# Side-chain choices in a minibinder against a bacterial heme oxygenase

## The starting design

The starting design was an 87-residue helical minibinder modelled against bacterial heme oxygenase (staphylobilin-producing) 2. Every structure and binding outcome here came from computation rather than experiment.

Target sequence: MFIAMNRFKIKLGCEQEFIDIWKGRDSYLNEVSGFQSFNLLQGATNEEYTLFSSHAVWESRAAFDAWTKSEAFRKAHANAGSRRDIYLGHPQLECFEAVI

Starting binder sequence: SAREEWRRFQEVQRNLNAFMERAWERAEREGKPFKDGVPREDLEDFLREQARRASREAVHTVVMMSLPMFILPDELERTIDRVFDSL

This is the structural model for those sequences.
């Protein structure tokens, strides 16, 4: 089991806009072999930002890698760079393999 | 070994996060939003550095997890291929 997370710092007041971007996006993940689940997680809010994380579960790292090469992936990312500047920092990538 | 391959994958992951942080800091100093992208030369230099430490597949996987928010996947793949093919 391989888990991919991207952590985002979202400007205060932009939380719903960020959520709506993900709700309105066609991920095409239901078509992808080895995909298990996706959730967008909302975390703590401080004086500067609200923390979010994408959380994607895959059967294996190989399944995730195959997805990044697929047409489903390209369709899901066709609008790269078109989003408003609602972020207070770069997304931070964190990957995990299950050991139990 | 599988343990060594995982370690190298994690190194690329950490290096990508550091690269993105530097790009963000530069954009702030210059008064430009980060969404204006990463210069092609800077991306190519980053990729060459990772190619010395990890496989094409590991670098591709790590880069594709985050950078497509800012760079179209086809352009990113072409850049990865250009760098690795020139080694």
């Amino acid at each position: 089991m391989f888990i991919a997370m991207n952590r985002f710092k979202i400007k205060l007041g932009c939380e719903q806009e960020f959520i709506d971007i993900w709700k309105g996006r066609d991920s095409y993940l239901n078509e992808v072999s080895g995909f298990q689940s996706f959730n967008l997680l909302q975390g703590a809010t401080n004086e500067e930002y609200t923390l979010f994380s994408s959380h994607a579960v895959w059967e294996s790292r190989a399944a995730f890698d195959a997805w990044t090469k697929s047409e489903a992936f390209r369709k899901a990312h066709a609008n790269a760079g078109s989003r408003r500047d609602i972020y207070l920092g770069h997304p931070q990538l964190e990957c995990f393999e299950a050991v139990i | 070994s599988a343990r060594e391959e995982w370690r190298r994958f994690q190194e690329v992951q950490r290096n990508l996060n550091a690269f993105m942080e530097r790009a963000w800091e530069r954009a702030e100093r210059e008064g430009k939003p980060f969404k204006d992208g990463v210069p092609r030369e800077d991306l190519e230099d980053f990729l060459r550095e990772q190619a010395r430490r990890a496989s094409r597949e590991a670098v591709h996987t790590v880069v594709m997890m985050s950078l497509p928010m800012f760079i179209l996947p086809d352009e990113l793949e072409r850049t990865i291929d250009r760098v690795f093919d020139s080694l």

Binder helix 1 lay along the target strand from Gln92 to Glu97 and reached the loop around His90. Helix 3 rested against the target's helical surface at Phe64, Asp65, Thr68 and Phe73. The following binder loop met target Phe8, Tyr87 and Pro91, while helix 4 faced target Arg74 and His77.

## Threonine 61 to lysine

Threonine 61 to lysine gave a far poorer predicted binder than the start, which remained the running best. Threonine had touched target Phe64 and hydrogen-bonded to Asp65. Lysine formed a salt bridge with Asp65 but lost Phe64, suggesting that a compact fit mattered more here than charge pairing.

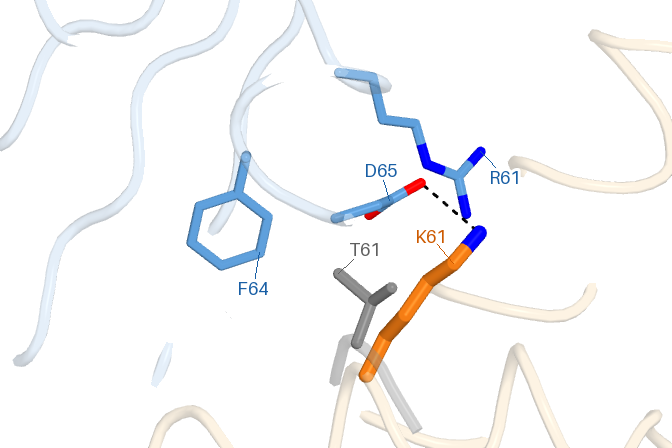
Threonine 61 to lysine, with the old side chain gray, the new one orange, and target Arg61, Phe64 and Asp65 blue. Only one of the repeated predictions is pictured each time, with dashes for its possible hydrogen bonds; the text counts only contacts that most of the models share.

## Tryptophan 24 to valine and histidine 60 to glutamine

Think of tryptophan 24 to valine with histidine 60 to glutamine as a downgrade to predicted binding. On helix 1, tryptophan had covered the target loop from Tyr87 to His90, where valine made no lasting contact. On helix 3, glutamine kept target Lys69 but lost the hydrogen bond and packing with Thr68. Either loss could have been responsible, and neither mutation was kept.

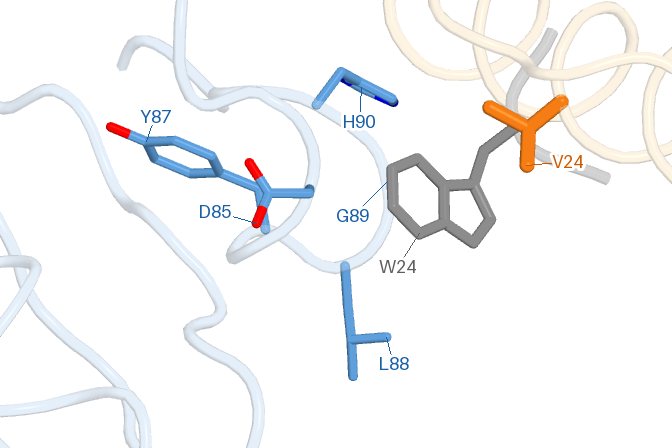
Tryptophan 24 to valine, with target Tyr87, Leu88, Gly89 and His90.

## Proline 73 to isoleucine

The affinity of the proline 73 to isoleucine variant was estimated to be close to that of the running best. This helix 4 position still touched target Phe73 and His77 and added Arg74. The extra contact brought no evident benefit, and proline stayed.

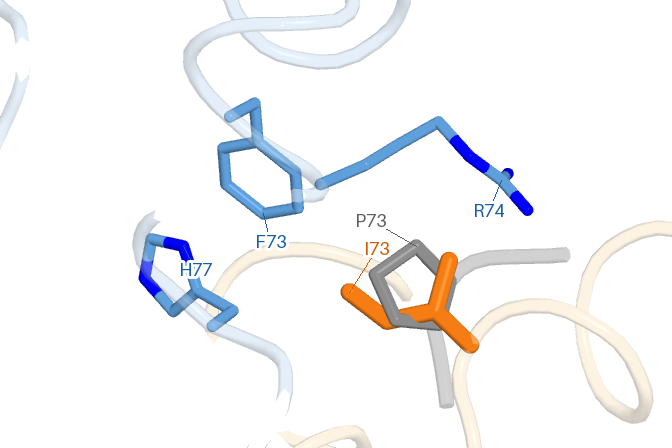
Proline 73 to isoleucine, with target Phe73, Arg74 and His77.

## Asparagine 17 to serine and aspartate 74 to threonine

With asparagine 17 to serine and aspartate 74 to threonine, predicted binding stayed put. Position 17 exchanged a hydrogen bond to the target Leu93 backbone for bonds to Gln92 and His90. Position 74 gave up its salt bridge with target Arg74. The changes may have been minor or may have offset each other, and neither was carried forward.

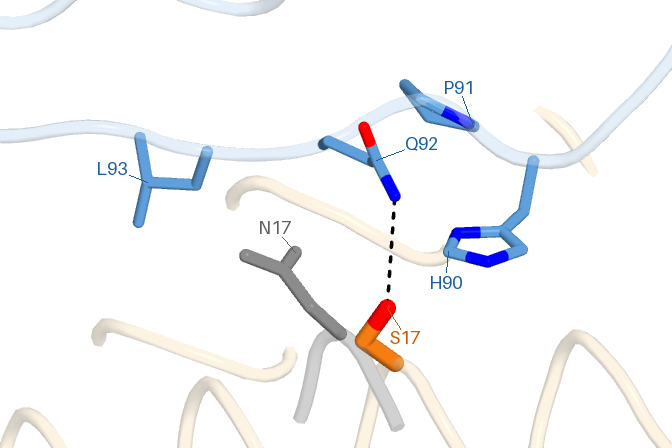
Asparagine 17 to serine, with target His90, Pro91, Gln92 and Leu93.

## Tryptophan 24 to phenylalanine

Against the running best, the computed outcome of tryptophan 24 to phenylalanine was flat. The smaller ring retained target Gly89 and His90 while releasing Tyr87 and Leu88. An aromatic ring over part of this loop appeared sufficient, although tryptophan stayed in the running best.

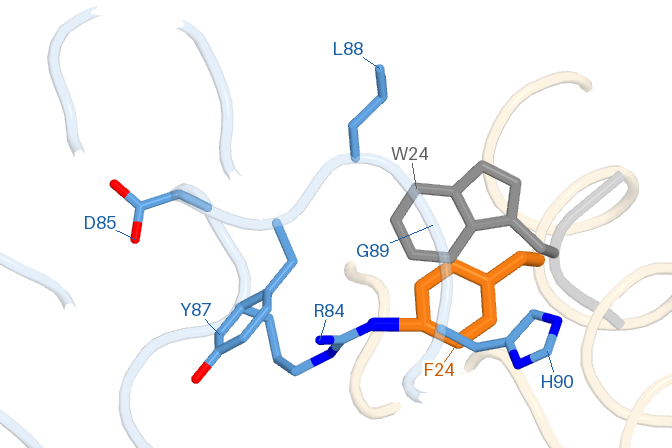
Tryptophan 24 to phenylalanine, with target Arg84, Asp85 and Tyr87 through His90.

## Valine 62 to isoleucine

When it came to valine 62 to isoleucine, modelled binding stayed where it was. Both side chains only grazed target Leu93 from helix 3, so the extra carbon probably had little to act on. The start remained the running best.

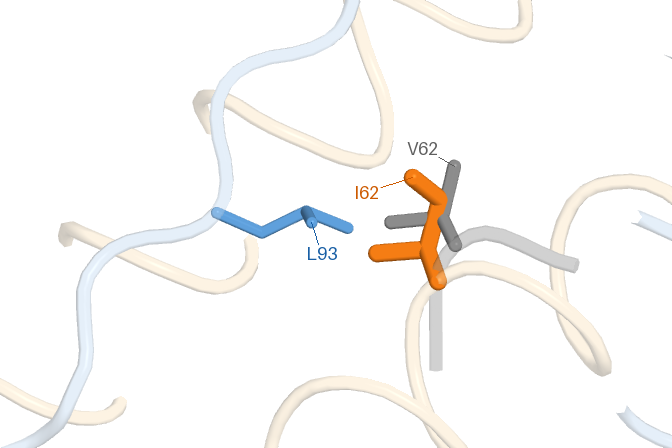
Valine 62 to isoleucine, with target Leu93.

## Tryptophan 6 to arginine and proline 68 to lysine

Tryptophan 6 to arginine with proline 68 to lysine gave a better predicted binder, which became the running best. On helix 1, tryptophan had lain against target Phe2, Cys95, Phe96 and Glu97, and arginine replaced that packing with a salt bridge to Glu97. At the end of helix 3, lysine kept proline's contacts with target Phe73 and His77 and added a hydrogen bond to His77. Either polar interaction could have helped, but the paired mutations could not be credited separately.

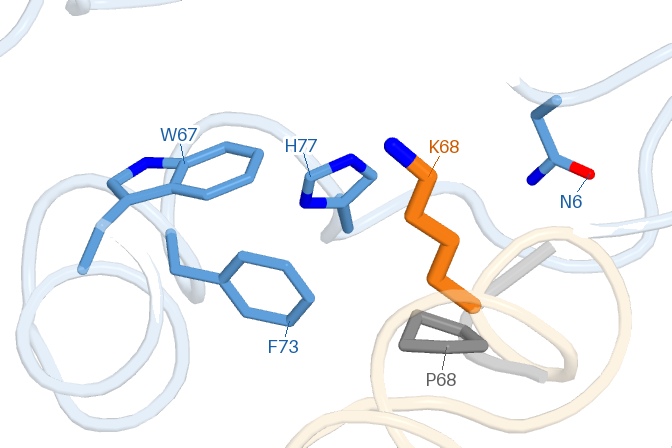
Proline 68 to lysine, with target Asn6, Trp67, Phe73 and His77.

## Asparagine 17 to lysine and methionine 64 to valine

Think of asparagine 17 to lysine with methionine 64 to valine as a predicted downgrade. Position 17 touched target His90 before and after, while valine kept target Phe73 and added Thr68. These contacts did not explain the decline, though valine's low preference for helices may have contributed. Both mutations were dropped.

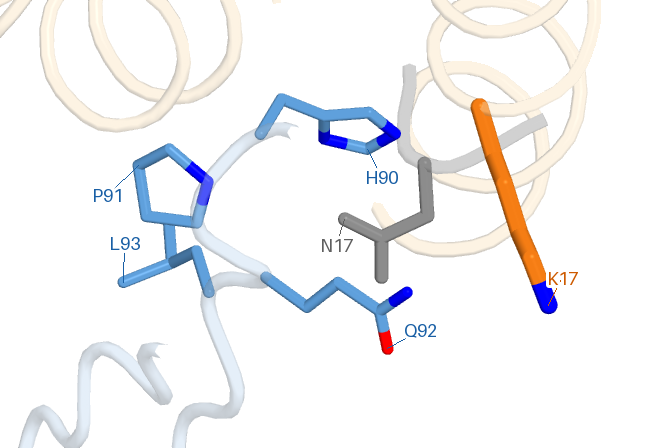
Asparagine 17 to lysine, with target His90 through Leu93.

## Phenylalanine 9 to glutamine and leucine 72 to methionine

For phenylalanine 9 to glutamine with leucine 72 to methionine, affinity was estimated to be lower than that of the running best. The helix 1 ring had nestled against target Phe2, Arg61 and Cys95, whereas glutamine offered only a hydrogen bond to Arg61. In the binder loop, methionine preserved leucine's contacts with target Ala78 and Ala80. Losing the ring seemed the likelier cause, and neither mutation was kept.

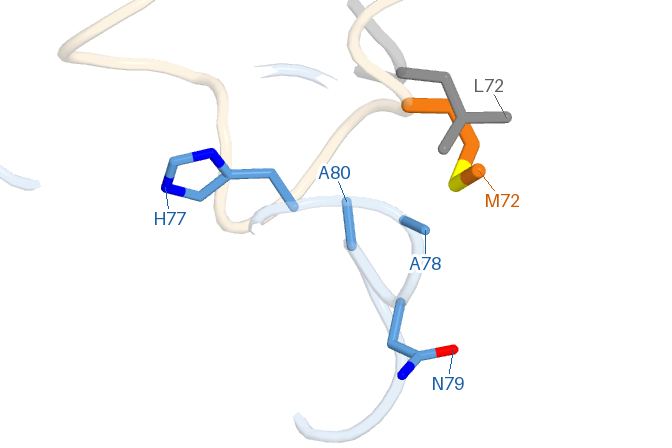
Leucine 72 to methionine, with target His77 through Ala80.

## Methionine 64 to tryptophan

With methionine 64 to tryptophan, predicted binding went down sharply. Methionine had rested against target Phe73, but the new design could not be placed reliably, so its contacts were unknown. The rigid indole may have been too bulky for this site. Methionine stayed.

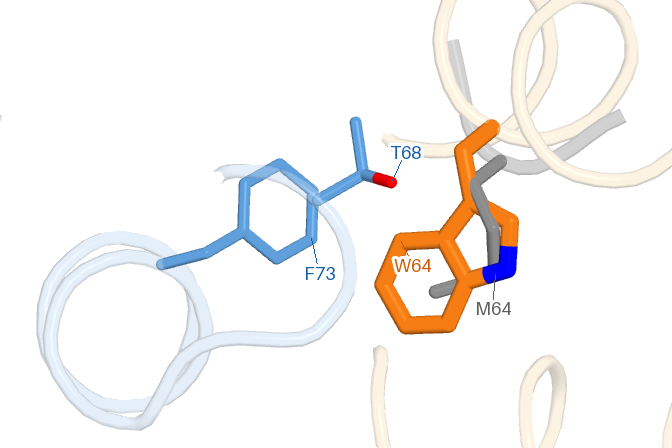
Methionine 64 to tryptophan, with target Thr68 and Phe73.

## Phenylalanine 9 to leucine and lysine 35 to arginine

The computed outcome of phenylalanine 9 to leucine with lysine 35 to arginine was strongly negative, leaving the running best unchanged. Leucine lost target Phe2 and only brushed Arg61 and Cys95. At binder loop position 35, lysine had made no stable contact and arginine scarcely reached target Gly81. The larger contact change was thus at position 9, though this pair alone could not assign the cause.

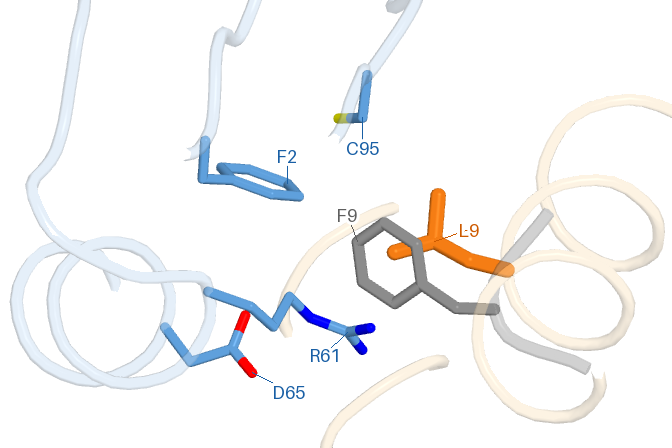
Phenylalanine 9 to leucine, with target Phe2, Arg61, Asp65 and Cys95.

## Glutamate 77 to isoleucine

When it came to glutamate 77 to isoleucine, modelled binding got far worse. The helix 4 glutamate had formed a salt bridge with target Arg74, while isoleucine found no steady partner. Binder Lys68 and Met69 also lost their hydrogen bonds to target His77 and Gly81, respectively. Replacing the acid may have unsettled this whole region, and glutamate was retained.

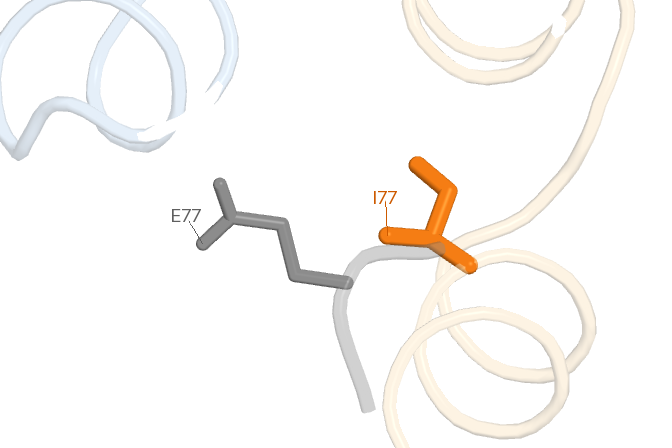
Glutamate 77 to isoleucine, with the old binder laid onto the new pose and no target residue close enough to draw.

## Isoleucine 71 to valine

Isoleucine 71 to valine gave a binder predicted to be on par with the running best. Either side chain at this loop position merely skimmed target Ala80, so trimming a carbon probably cost little. Isoleucine stayed.

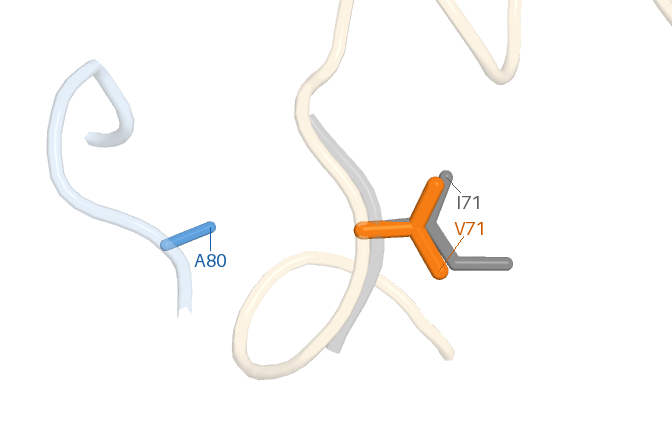
Isoleucine 71 to valine, with target Ala80.

## Phenylalanine 9 to leucine

Think of phenylalanine 9 to leucine alone as a large downgrade to predicted binding. Again the contact with target Phe2 vanished and those with Arg61 and Cys95 became marginal. The substitution was therefore damaging without any change at binder position 35. Hydrophobicity alone apparently could not replace the reach and flat face of the ring, which was retained.

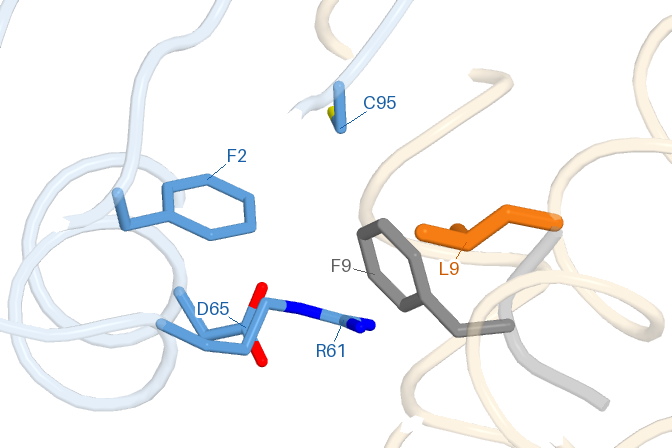
Phenylalanine 9 to leucine, shown with target Phe2, Arg61, Asp65 and Cys95.

## Alanine 54 to histidine and lysine 68 to proline

For alanine 54 to histidine with lysine 68 to proline, estimated affinity was lower than that of the running best. Neither residue at loop position 54 engaged the target steadily. Proline kept target Phe73 and His77 but could not donate lysine's hydrogen bond. This hinted that lysine had contributed to the earlier gain, although an indirect effect of the histidine remained possible. The pair was dropped.

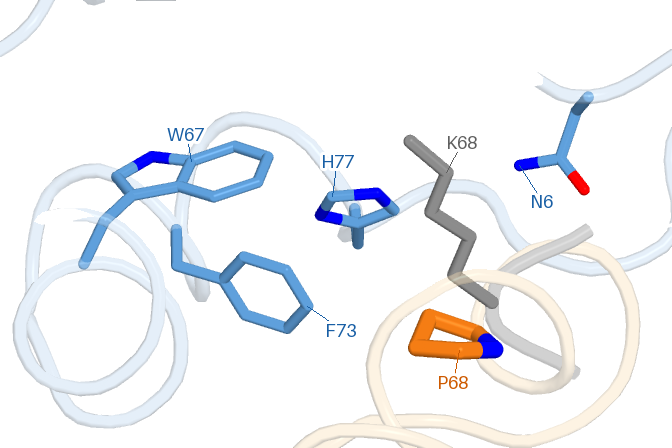
Lysine 68 to proline, with target Asn6, Trp67, Phe73 and His77.

## Methionine 65 to alanine

With methionine 65 to alanine, predicted binding went up, and this design became the running best. Alanine gave up target Trp67 and Thr68 but kept Phe64, Leu93 and the backbone hydrogen bond to Asn6. Binder Gln13 regained contacts with target Leu93 and Glu94 and a hydrogen bond to the Cys95 backbone. A smaller residue on helix 3 may have let helix 1 settle against the strand. Binder Lys68 lost its hydrogen bond to target His77, so that bond appeared dispensable here.

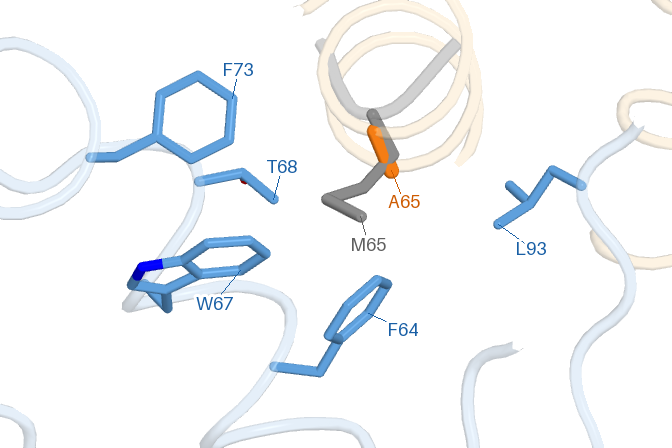
Methionine 65 to alanine, with target Phe64, Trp67, Thr68, Phe73 and Leu93.

## Methionine 20 to alanine

The computed outcome of methionine 20 to alanine was positive, and the mutation joined the running best. This helix 1 position still touched target His90. Nearby, binder Glu21 gained a hydrogen bond to the His90 backbone, and binder Trp24 exchanged target Leu88 for Arg84. Removing bulk plausibly let these neighbours fit the loop better.

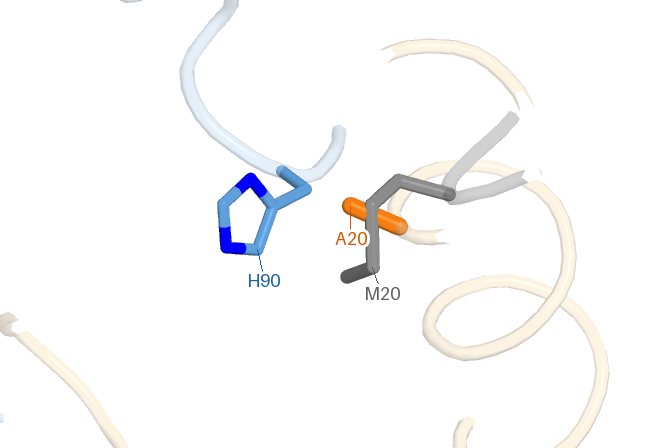
Methionine 20 to alanine, with target His90.

## Tryptophan 24 to glutamine and leucine 72 to asparagine

When it came to tryptophan 24 to glutamine with leucine 72 to asparagine, modelled binding got far worse. Tryptophan had spanned target Arg84, Tyr87, Gly89 and His90, whereas glutamine touched only Leu88. Asparagine traded leucine's packing against target Ala78 and Ala80 for a hydrogen bond to the Ala78 backbone. Lost nonpolar surface at either site could have explained the fall, and neither mutation was kept.

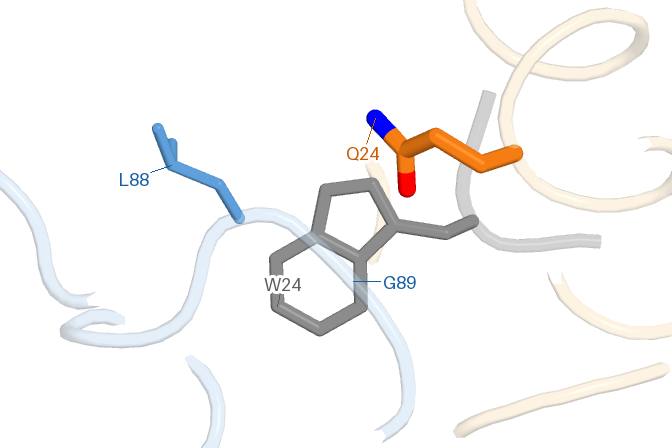
Tryptophan 24 to glutamine, with the old binder laid onto the new pose and target Leu88 and Gly89 drawn.

## The overall best design

The best design combined tryptophan 6 to arginine, methionine 20 to alanine, methionine 65 to alanine and proline 68 to lysine. It was predicted to bind far better than the start, with a confidently modelled interface.

Final binder sequence: SAREERRRFQEVQRNLNAFAERAWERAEREGKPFKDGVPREDLEDFLREQARRASREAVHTVVMASLKMFILPDELERTIDRVFDSL

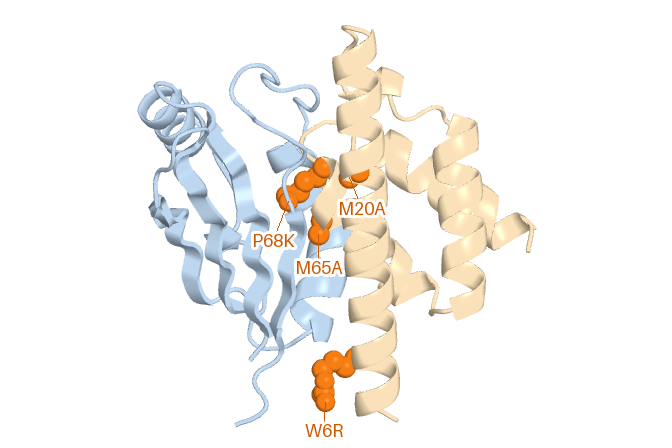
The final complex, with the target pale blue, the binder pale orange and side chains that differ from the start as orange spheres.

## What this target wants from a binder

The predictions favored aromatic anchors on binder helix 1: Phe9 against target Phe2, Arg61 and Cys95, and tryptophan or phenylalanine at position 24 over the target's His90 loop. They preferred small side chains at binder positions 20 and 65, where alanine outranked methionine. Helix 3 did best with compact Thr61 beside target Phe64 and Asp65, and flexible Met64 against target Phe73.

Among the binder's charged residues, Arg6 and Lys68 were favored as a pair. Glu77 was strongly preferred to isoleucine, although its salt bridge with target Arg74 was not among the final contacts.

The predictions argued against leucine at binder position 9, lysine at 61, tryptophan at 64 and isoleucine at 77. Less directly, through paired mutations, they also disfavored glutamine at 9 and nonaromatic residues at 24.